# Antibody substitutions against an NADPH-dependent FMN reductase-like protein

The target is an NADPH-dependent FMN reductase-like domain-containing protein from bacterial candidate phyla.

Target sequence: MSTLVVINGSYRKDGITAKCLEAVSKKIAKQHNMAIVNFFIDDNIKACNNCGPGNCVIGCHFSDQLQLIANEIKKADRVLIGSPVYLDFPTPKLLSFLSRLNCYAESTNREFFRDKRIHIHANGYCSGTKAVIGILMRACEMLGFTIEGRSTTEYIEIWKDKKIRGGMNSKDICLLE

Starting antibody Fv, numbered sequentially along each chain: VH: EVKLLESGPGLVQPSQTLSLTCTVSGFSLSDDVISWVRQPPGKGLEWIAAINGYNKAAYNSALKSRLSINRDTSKSQVFLKMNSLQTEDTAIYFCTRLRKKHLLDYWGPGTMVTVSS VL: DIQMTQSPPSLSASLGDKVTITCQASQDIDDVLAWYQQKPGKAPRQLIRYATKLSLGTPSRFSGSGSGRDFSFSISNVASEDIASYYCLQYFGTQTFGAGTKLEIK

A model of the two together, with the target as the first chain:
Amino acid sequence: MSTLVVINGSYRKDGITAKCLEAVSKKIAKQHNMAIVNFFIDDNIKACNNCGPGNCVIGCHFSDQLQLIANEIKKADRVLIGSPVYLDFPTPKLLSFLSRLNCYAESTNREFFRDKRIHIHANGYCSGTKAVIGILMRACEMLGFTIEGRSTTEYIEIWKDKKIRGGMNSKDICLLE
Amino acid sequence: EVKLLESGPGLVQPSQTLSLTCTVSGFSLSDDVISWVRQPPGKGLEWIAAINGYNKAAYNSALKSRLSINRDTSKSQVFLKMNSLQTEDTAIYFCTRLRKKHLLDYWGPGTMVTVSS
Amino acid sequence: DIQMTQSPPSLSASLGDKVTITCQASQDIDDVLAWYQQKPGKAPRQLIRYATKLSLGTPSRFSGSGSGRDFSFSISNVASEDIASYYCLQYFGTQTFGAGTKLEIK
């Protein structure tokens, strides 16, 4: 049975991003008959510190969650990543995580992710989900992933309703595209 | 059982090329980094080169222009070449395995290389 | 390349003594330093990784400390089997060993 690795880039383990990823991952897993392995990126994940050319060959010197997630990605056929919108960017910790995955791309001549398909999800209150998707798509392409899909959850029509701006409808169901 | 074994020429003349082979057993080269470390007689350890499971190499910067490292996974072998040998290259040459958490956990017994006319 | 300055180059100790060896890195290497023991005619053996963590099979009388640029390695209650050369290794970047410290028993 093939595996879908789900990576939650939010700082909220059980928030809207987690609910969106649960819905999207269930759909992908059913469509392709896959087992799901979930990760919540640790808040203290280290970013790449550019320790020098060629050092990726030996492997990253940090010992944190990155190695565990990368090992599961190696075994998997598909990856799903999700992020809320932070000033039109993905979360800092998701960016740190992606910077560290580049070590696996560099040390393998871009082969580590070549056969992996990735789906990208972003959720936001007013706007910015398409900007986050664009940033994440470019990063994942540079790592060597094949972009298989993307989805967004936006609250913009909810936000423009004066009453809903208080946040009650911010938990609407994730929409797959 | 994990084993690493170095083989080489023993005696080599200056200006010639050193060729060393590390033969491994008990693990797959596809998952692990193999390093070479040398030790001149009566002196300390010097890292030389490494190669990973994807055939990507790293070299000691002082020696880089004279080194190449390659592997043949089907034969479970890693090869080190060093050009333009000098008497200062006389040393015991070890191959080692680097694994999870940056552990050089298994070392070969080493092979002595003497560079002398 | 990251330079490792190890001192002292040799030590003489009595059984039961505590000895301390130091390594200084030319730049901040976080805690990415290991300590190796090499007995004469043998391949080196890792004793400590990540500056402080005992490797499998390392007796508890061995210890390591430090981070950044300054690191220490100690043997409490020195025993005759501790006669060896000791090396630090940084693996933050391209691997570099310290020059080594030879331990002798009086």

All structures and binding outcomes here are computed predictions, not laboratory measurements.

## The CDR3 loops and their neighbours

Design 1 combines heavy-chain K100E and K101L with light-chain F92Y and T94E. Neither lysine has a steady contact, Phe92 rests against target Asn49, Cys51 and His61, and Thr94 hydrogen-bonds to target Asn55. The modelled interaction gets stronger, making this the running best. Glu100 hydrogen-bonds to target Asn71, Leu101 meets Ser63 and Gln67, and Tyr92 bonds to Asn49 and, through its backbone, Asn55 and His61. Glu94 only grazes Asn55. Replacing idle lysines with engaged side chains plausibly helps, though no substitution is isolated.

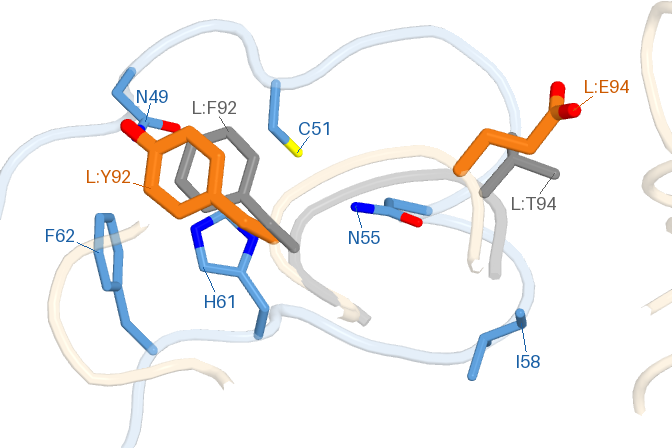
Light-chain F92Y and T94E near target Asn49, Asn55 and His61, with old side chains gray, new ones orange and target residues blue. These views use one predicted model apiece and draw its polar contacts as dashes; some don't hold up in repeat predictions, and the text doesn't count them.

Design 2 makes heavy-chain A50L, N52E and L101K, plus light-chain Y50D. Ala50 touches target Ile58, Asn52 bonds to the backbone of Val57 and Ser107, Leu101 contacts Ser63 and Gln67, and Tyr50 bonds to the His61 backbone. It scores far below the running best. No reliable pose emerges, perhaps because several fitted contacts are exchanged for charges at once.

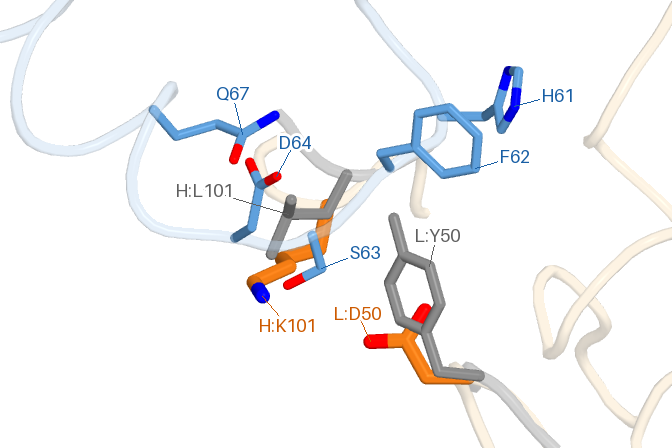
Heavy-chain L101K and light-chain Y50D, overlaid on the earlier pose near target His61, Ser63 and Gln67.

Design 3 tries heavy-chain D31N, Y54D and L101F with light-chain Y50F. Asp31 skims target Lys74 and Tyr54 lies against Thr108 and Glu111, while Leu101 and Tyr50 flank Ser63. The modelled interface deteriorates sharply. The antibody cannot be placed with confidence, so it is only a guess that Asp54 repels target Glu111 or that Phe101 is too bulky.

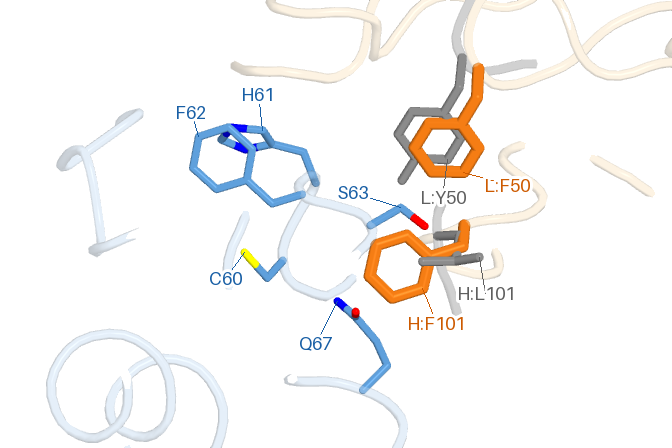
Heavy-chain L101F and light-chain Y50F, superimposed on the earlier pose beside target His61, Ser63 and Gln67.

Design 4 introduces heavy-chain L98E and L103P. Leu98 only brushes target Ile58, and Leu103 has no consistent contact. The modelled interface improves, and both substitutions join the running best. Glu98 sits against Ile58, while Pro103 stays clear of the target. Heavy-chain Glu100 gains a hydrogen bond to target Gln67, Val33 reaches Val57, and the Tyr54 backbone bonds to Asn109, although heavy-chain Ala50 and Lys56 lose some packing. Proline restricts the backbone and may settle CDR-H3, but its share cannot be separated from that of Glu98.

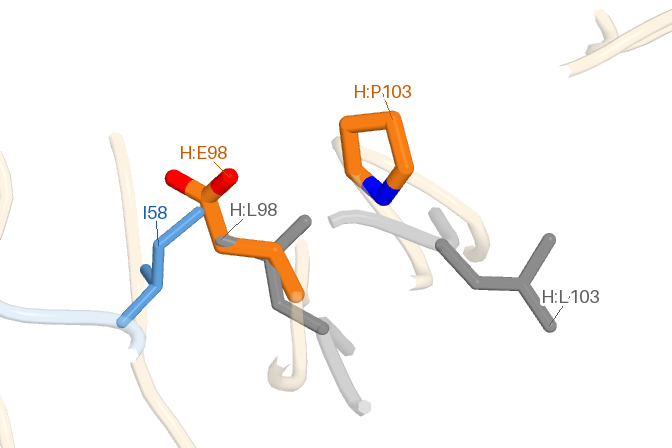
Heavy-chain L98E and L103P, shown with target Ile58.

## The target surface from Ile58 to Gln67

Design 5 pairs heavy-chain R99K with light-chain Y50L. Arg99 grazes target Ile58, while Tyr50 bonds to the His61 backbone and touches Ser63. The modelled interaction is essentially unchanged, so the running best stays. Lys99 remains peripheral. Leu50 keeps the Ser63 contact without the hydrogen bond, and heavy-chain Leu101 now reaches target His61. The tyrosine's bond therefore seems dispensable here.

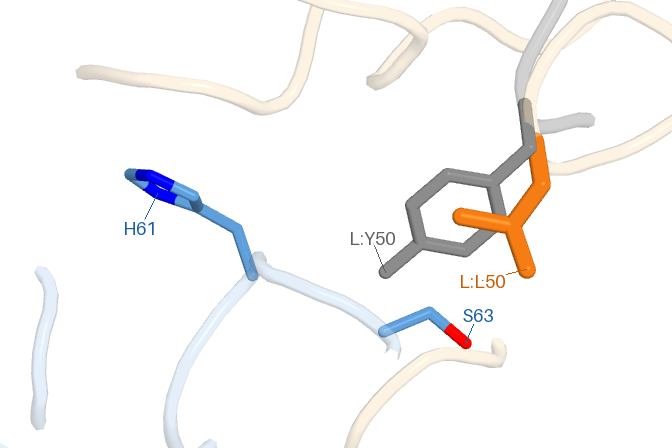
Light-chain Y50L beside target His61 and Ser63.

Design 6 carries heavy-chain N52H, Y54R, E100L and L101I. Asn52 and Tyr54 hold the target around Val57 and Thr108, and Leu101 meets Ser63 and Gln67. Glu100 hydrogen-bonds to target Gln67, Tyr104 and the backbone of Ile58 and Cys60. Against the running best, the modelled interaction is much weaker. No dependable pose remains. Leucine cannot make glutamate's side-chain hydrogen bonds, which is one possible cause among several.

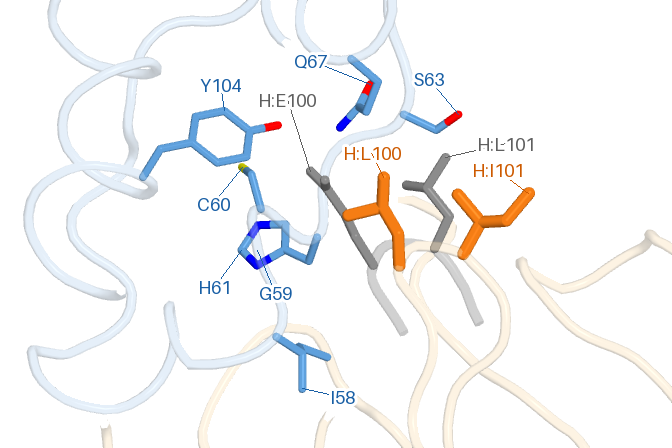
Heavy-chain E100L and L101I, placed on the earlier pose near target Cys60, Gln67 and Tyr104.

Design 7 makes heavy-chain A58V and E100I. Ala58 touches target Gly54, and Glu100 holds the polar network just described. This design scores below the running best. Val58 adds contact with target Val57, and Ile100 leans on Ile58 and Gln67, but the hydrogen bonds at position 100 vanish. Nonpolar packing apparently does not make up for them.

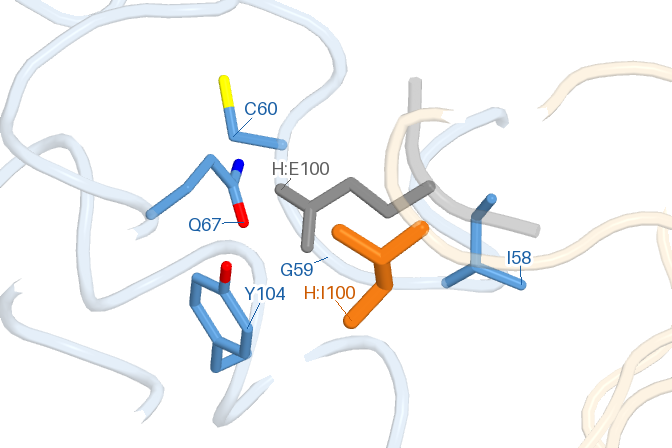
Heavy-chain E100I among target Ile58, Cys60, Gln67 and Tyr104.

## CDR-H2 and the contacts around target His61

Design 8 combines heavy-chain I51S and Y54F. Ile51 skims target Val57, while Tyr54 lies against Thr108 and Glu111 and bonds to Asn109 through its backbone. It scores about level with the running best and is not carried forward. Ser51 stays marginal, Phe54 preserves the tyrosine's contacts, and heavy-chain Lys56 gains a bond to target Asn109. The ring probably matters more than its hydroxyl.

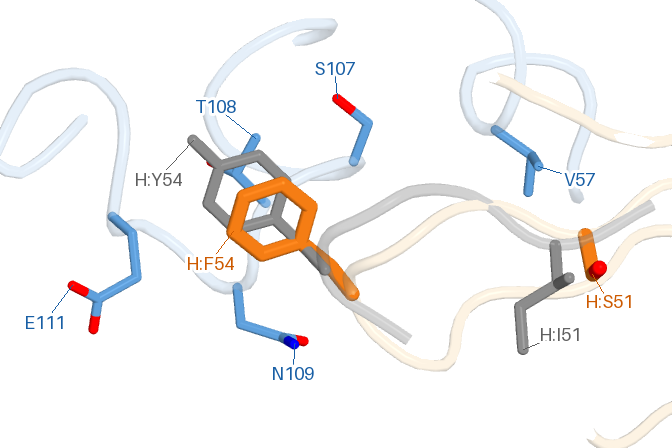
Heavy-chain Y54F and I51S with target Val57, Thr108, Asn109 and Glu111.

Design 9 brings together heavy-chain R99H, E100D and L101D and light-chain Y50F. Arg99 brushes target Ile58, Glu100 bridges Cys60, Gln67 and Tyr104, and Leu101 and Tyr50 both touch Ser63. The modelled interaction gets far weaker. With the pose uncertain, the cause is open: Asp100 may be too short for glutamate's partners, and Asp101 puts a charge where leucine packs.

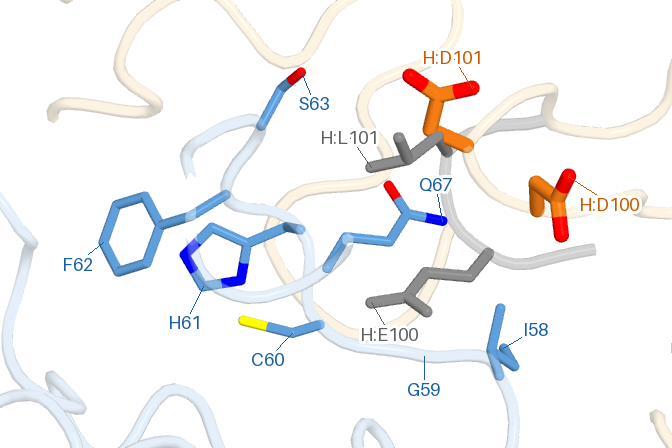
Heavy-chain E100D and L101D near target Cys60, Ser63 and Gln67.

Design 10 has heavy-chain A58D with light-chain D30T, Y92E and G93A. Ala58 meets target Gly54, Asp30 forms a salt bridge with Lys46, Tyr92 engages Asn49, His61 and Phe62, and Gly93 grazes Cys51 and Asn55. The result falls far below the running best. The model finds no convincing placement, possibly because the salt bridge and the aromatic ring are removed together.

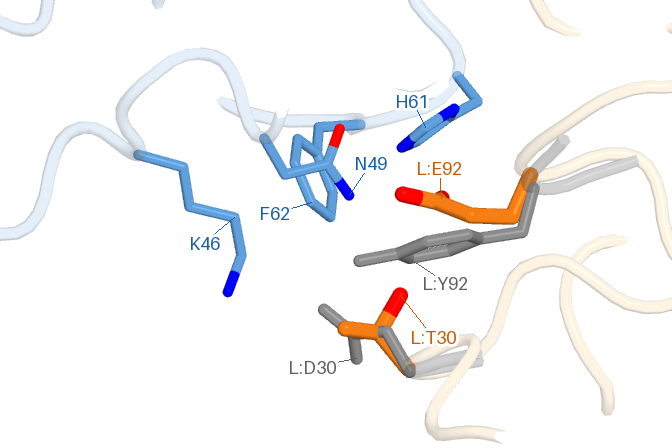
Light-chain Y92E and D30T, overlaid on the earlier pose by target Lys46, Asn49, His61 and Phe62.

Design 11 makes heavy-chain N52Y and A57Y. Asn52 bonds to the backbone of target Val57 and Ser107, while Ala57 has only a glancing contact with Val57. Here the modelled interface deteriorates severely, leaving no trustworthy pose. Glutamate, histidine and tyrosine at position 52 all appear in much weaker modelled complexes. That suggests a snug site suited to a small amide, although each comes with other substitutions.

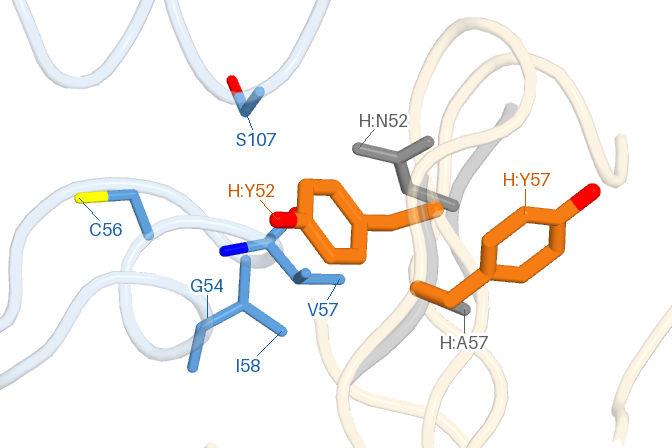
Heavy-chain N52Y and A57Y, superimposed on the earlier pose near target Val57, Ile58 and Ser107.

## Heavy-chain Val33 and CDR-H3

Design 12 combines heavy-chain V33A, A57T and L101G with light-chain Y91I. Val33 covers target Val57 and Ile58, and Leu101 touches Ser63 and Gln67. Ala57 skims target Val57, and Tyr91 skims His61. The modelled interaction weakens. Ile91 gains packing and a backbone hydrogen bond with His61, and Thr57 stays marginal, but Ala33 hardly reaches Ile58 and Gly101 has no steady contact. The packing lost with the smaller residues likely outweighs the gain.

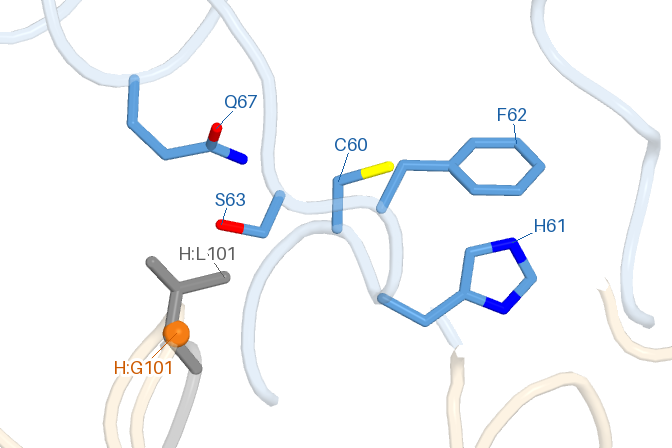
Heavy-chain L101G near target His61, Ser63 and Gln67.

Design 13 tries heavy-chain E98Y and E100A with light-chain Y50T and Q95F. Glu98 touches target Ile58, Glu100 holds its hydrogen-bond network, Tyr50 meets His61 and Ser63, and Gln95 has no regular partner. It scores far below the running best. Tyr98 and Phe95 both contact Ile58, and heavy-chain Asp31 gains a salt bridge with target Lys74. However, Ala100 keeps only a Gln67 contact and Thr50 just brushes Ser63. As in design 7, added packing seems a poor trade for the Glu100 bonds.

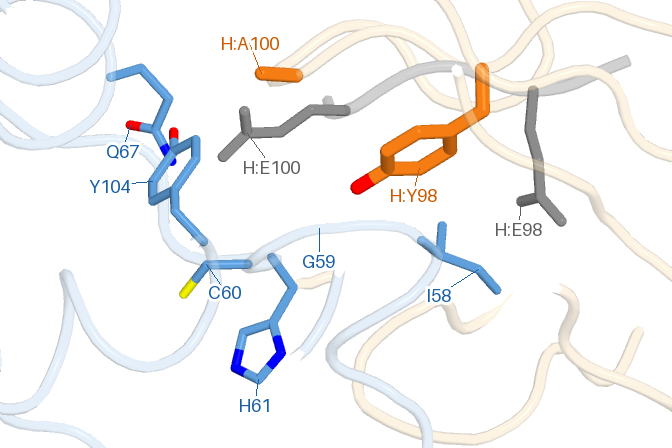
Heavy-chain E100A and E98Y among target Ile58, Cys60, Gln67 and Tyr104.

Design 14 pairs heavy-chain V33T and L101G. Val33 lies against target Val57 and Ile58, and Leu101 against Ser63 and Gln67. The modelled interface deteriorates. Thr33, similar in size to valine but polar, only grazes its partners, and Gly101 again lacks a steady contact. Either loss could be responsible, since Gly101 is never tested with Val33 intact.

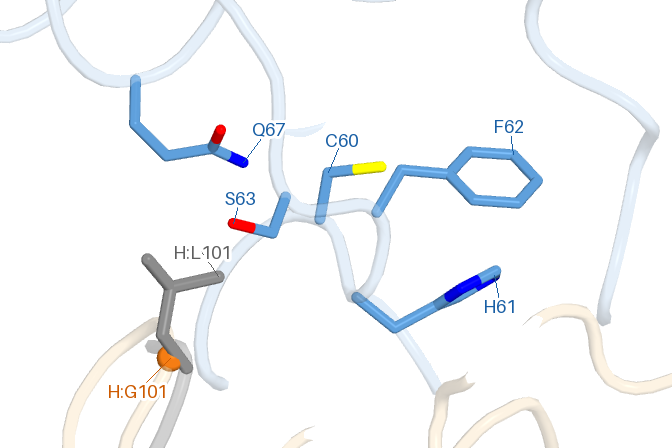
Heavy-chain L101G with target Cys60, Ser63 and Gln67.

## What the target wants from a binder

Design 4 is the overall best, carrying heavy-chain L98E, K100E, K101L and L103P and light-chain F92Y and T94E. Its modelled interaction is far stronger than that of the starting antibody, and its predicted interface is moderately confident.

Final sequence: VH: EVKLLESGPGLVQPSQTLSLTCTVSGFSLSDDVISWVRQPPGKGLEWIAAINGYNKAAYNSALKSRLSINRDTSKSQVFLKMNSLQTEDTAIYFCTRERELHPLDYWGPGTMVTVSS VL: DIQMTQSPPSLSASLGDKVTITCQASQDIDDVLAWYQQKPGKAPRQLIRYATKLSLGTPSRFSGSGSGRDFSFSISNVASEDIASYYCLQYYGEQTFGAGTKLEIK

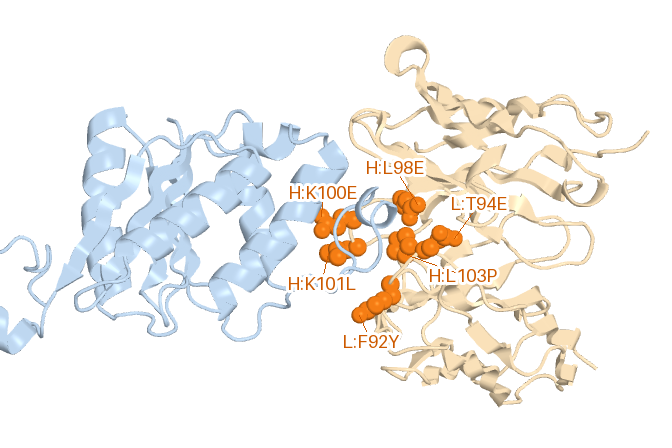
The whole final complex, with the target pale blue, the antibody pale orange and side chains that differ from the start as orange spheres.

The predictions favor an antibody that surrounds the target from Val57 to Ser63, though combined substitutions leave each position's share uncertain. In the heavy chain, they favor Glu100 for hydrogen bonds to target Cys60, Gln67 and Tyr104, beside Leu101 for packing against Ser63 and Gln67. Glu98 and Pro103 are supported as a pair. Nonpolar Val33 suits target Val57 and Ile58, compact Asn52 suits the backbone of Val57 and Ser107, and either tyrosine or phenylalanine at position 54 suits Thr108 and Glu111.

In the light chain, the favored arrangement has Tyr92 against target Asn49, His61 and Phe62, Val32 against His61, and acidic Asp30 facing Lys46. Position 50 appears to accept tyrosine or leucine beside Ser63.

The predictions argue against enlarging heavy-chain Asn52, shortening Glu100 or making it nonpolar, shrinking Val33 or making it polar, and putting charges at heavy-chain 54 or 101. Extra contacts elsewhere do not rescue the modelled designs that give up Glu100 or Leu101.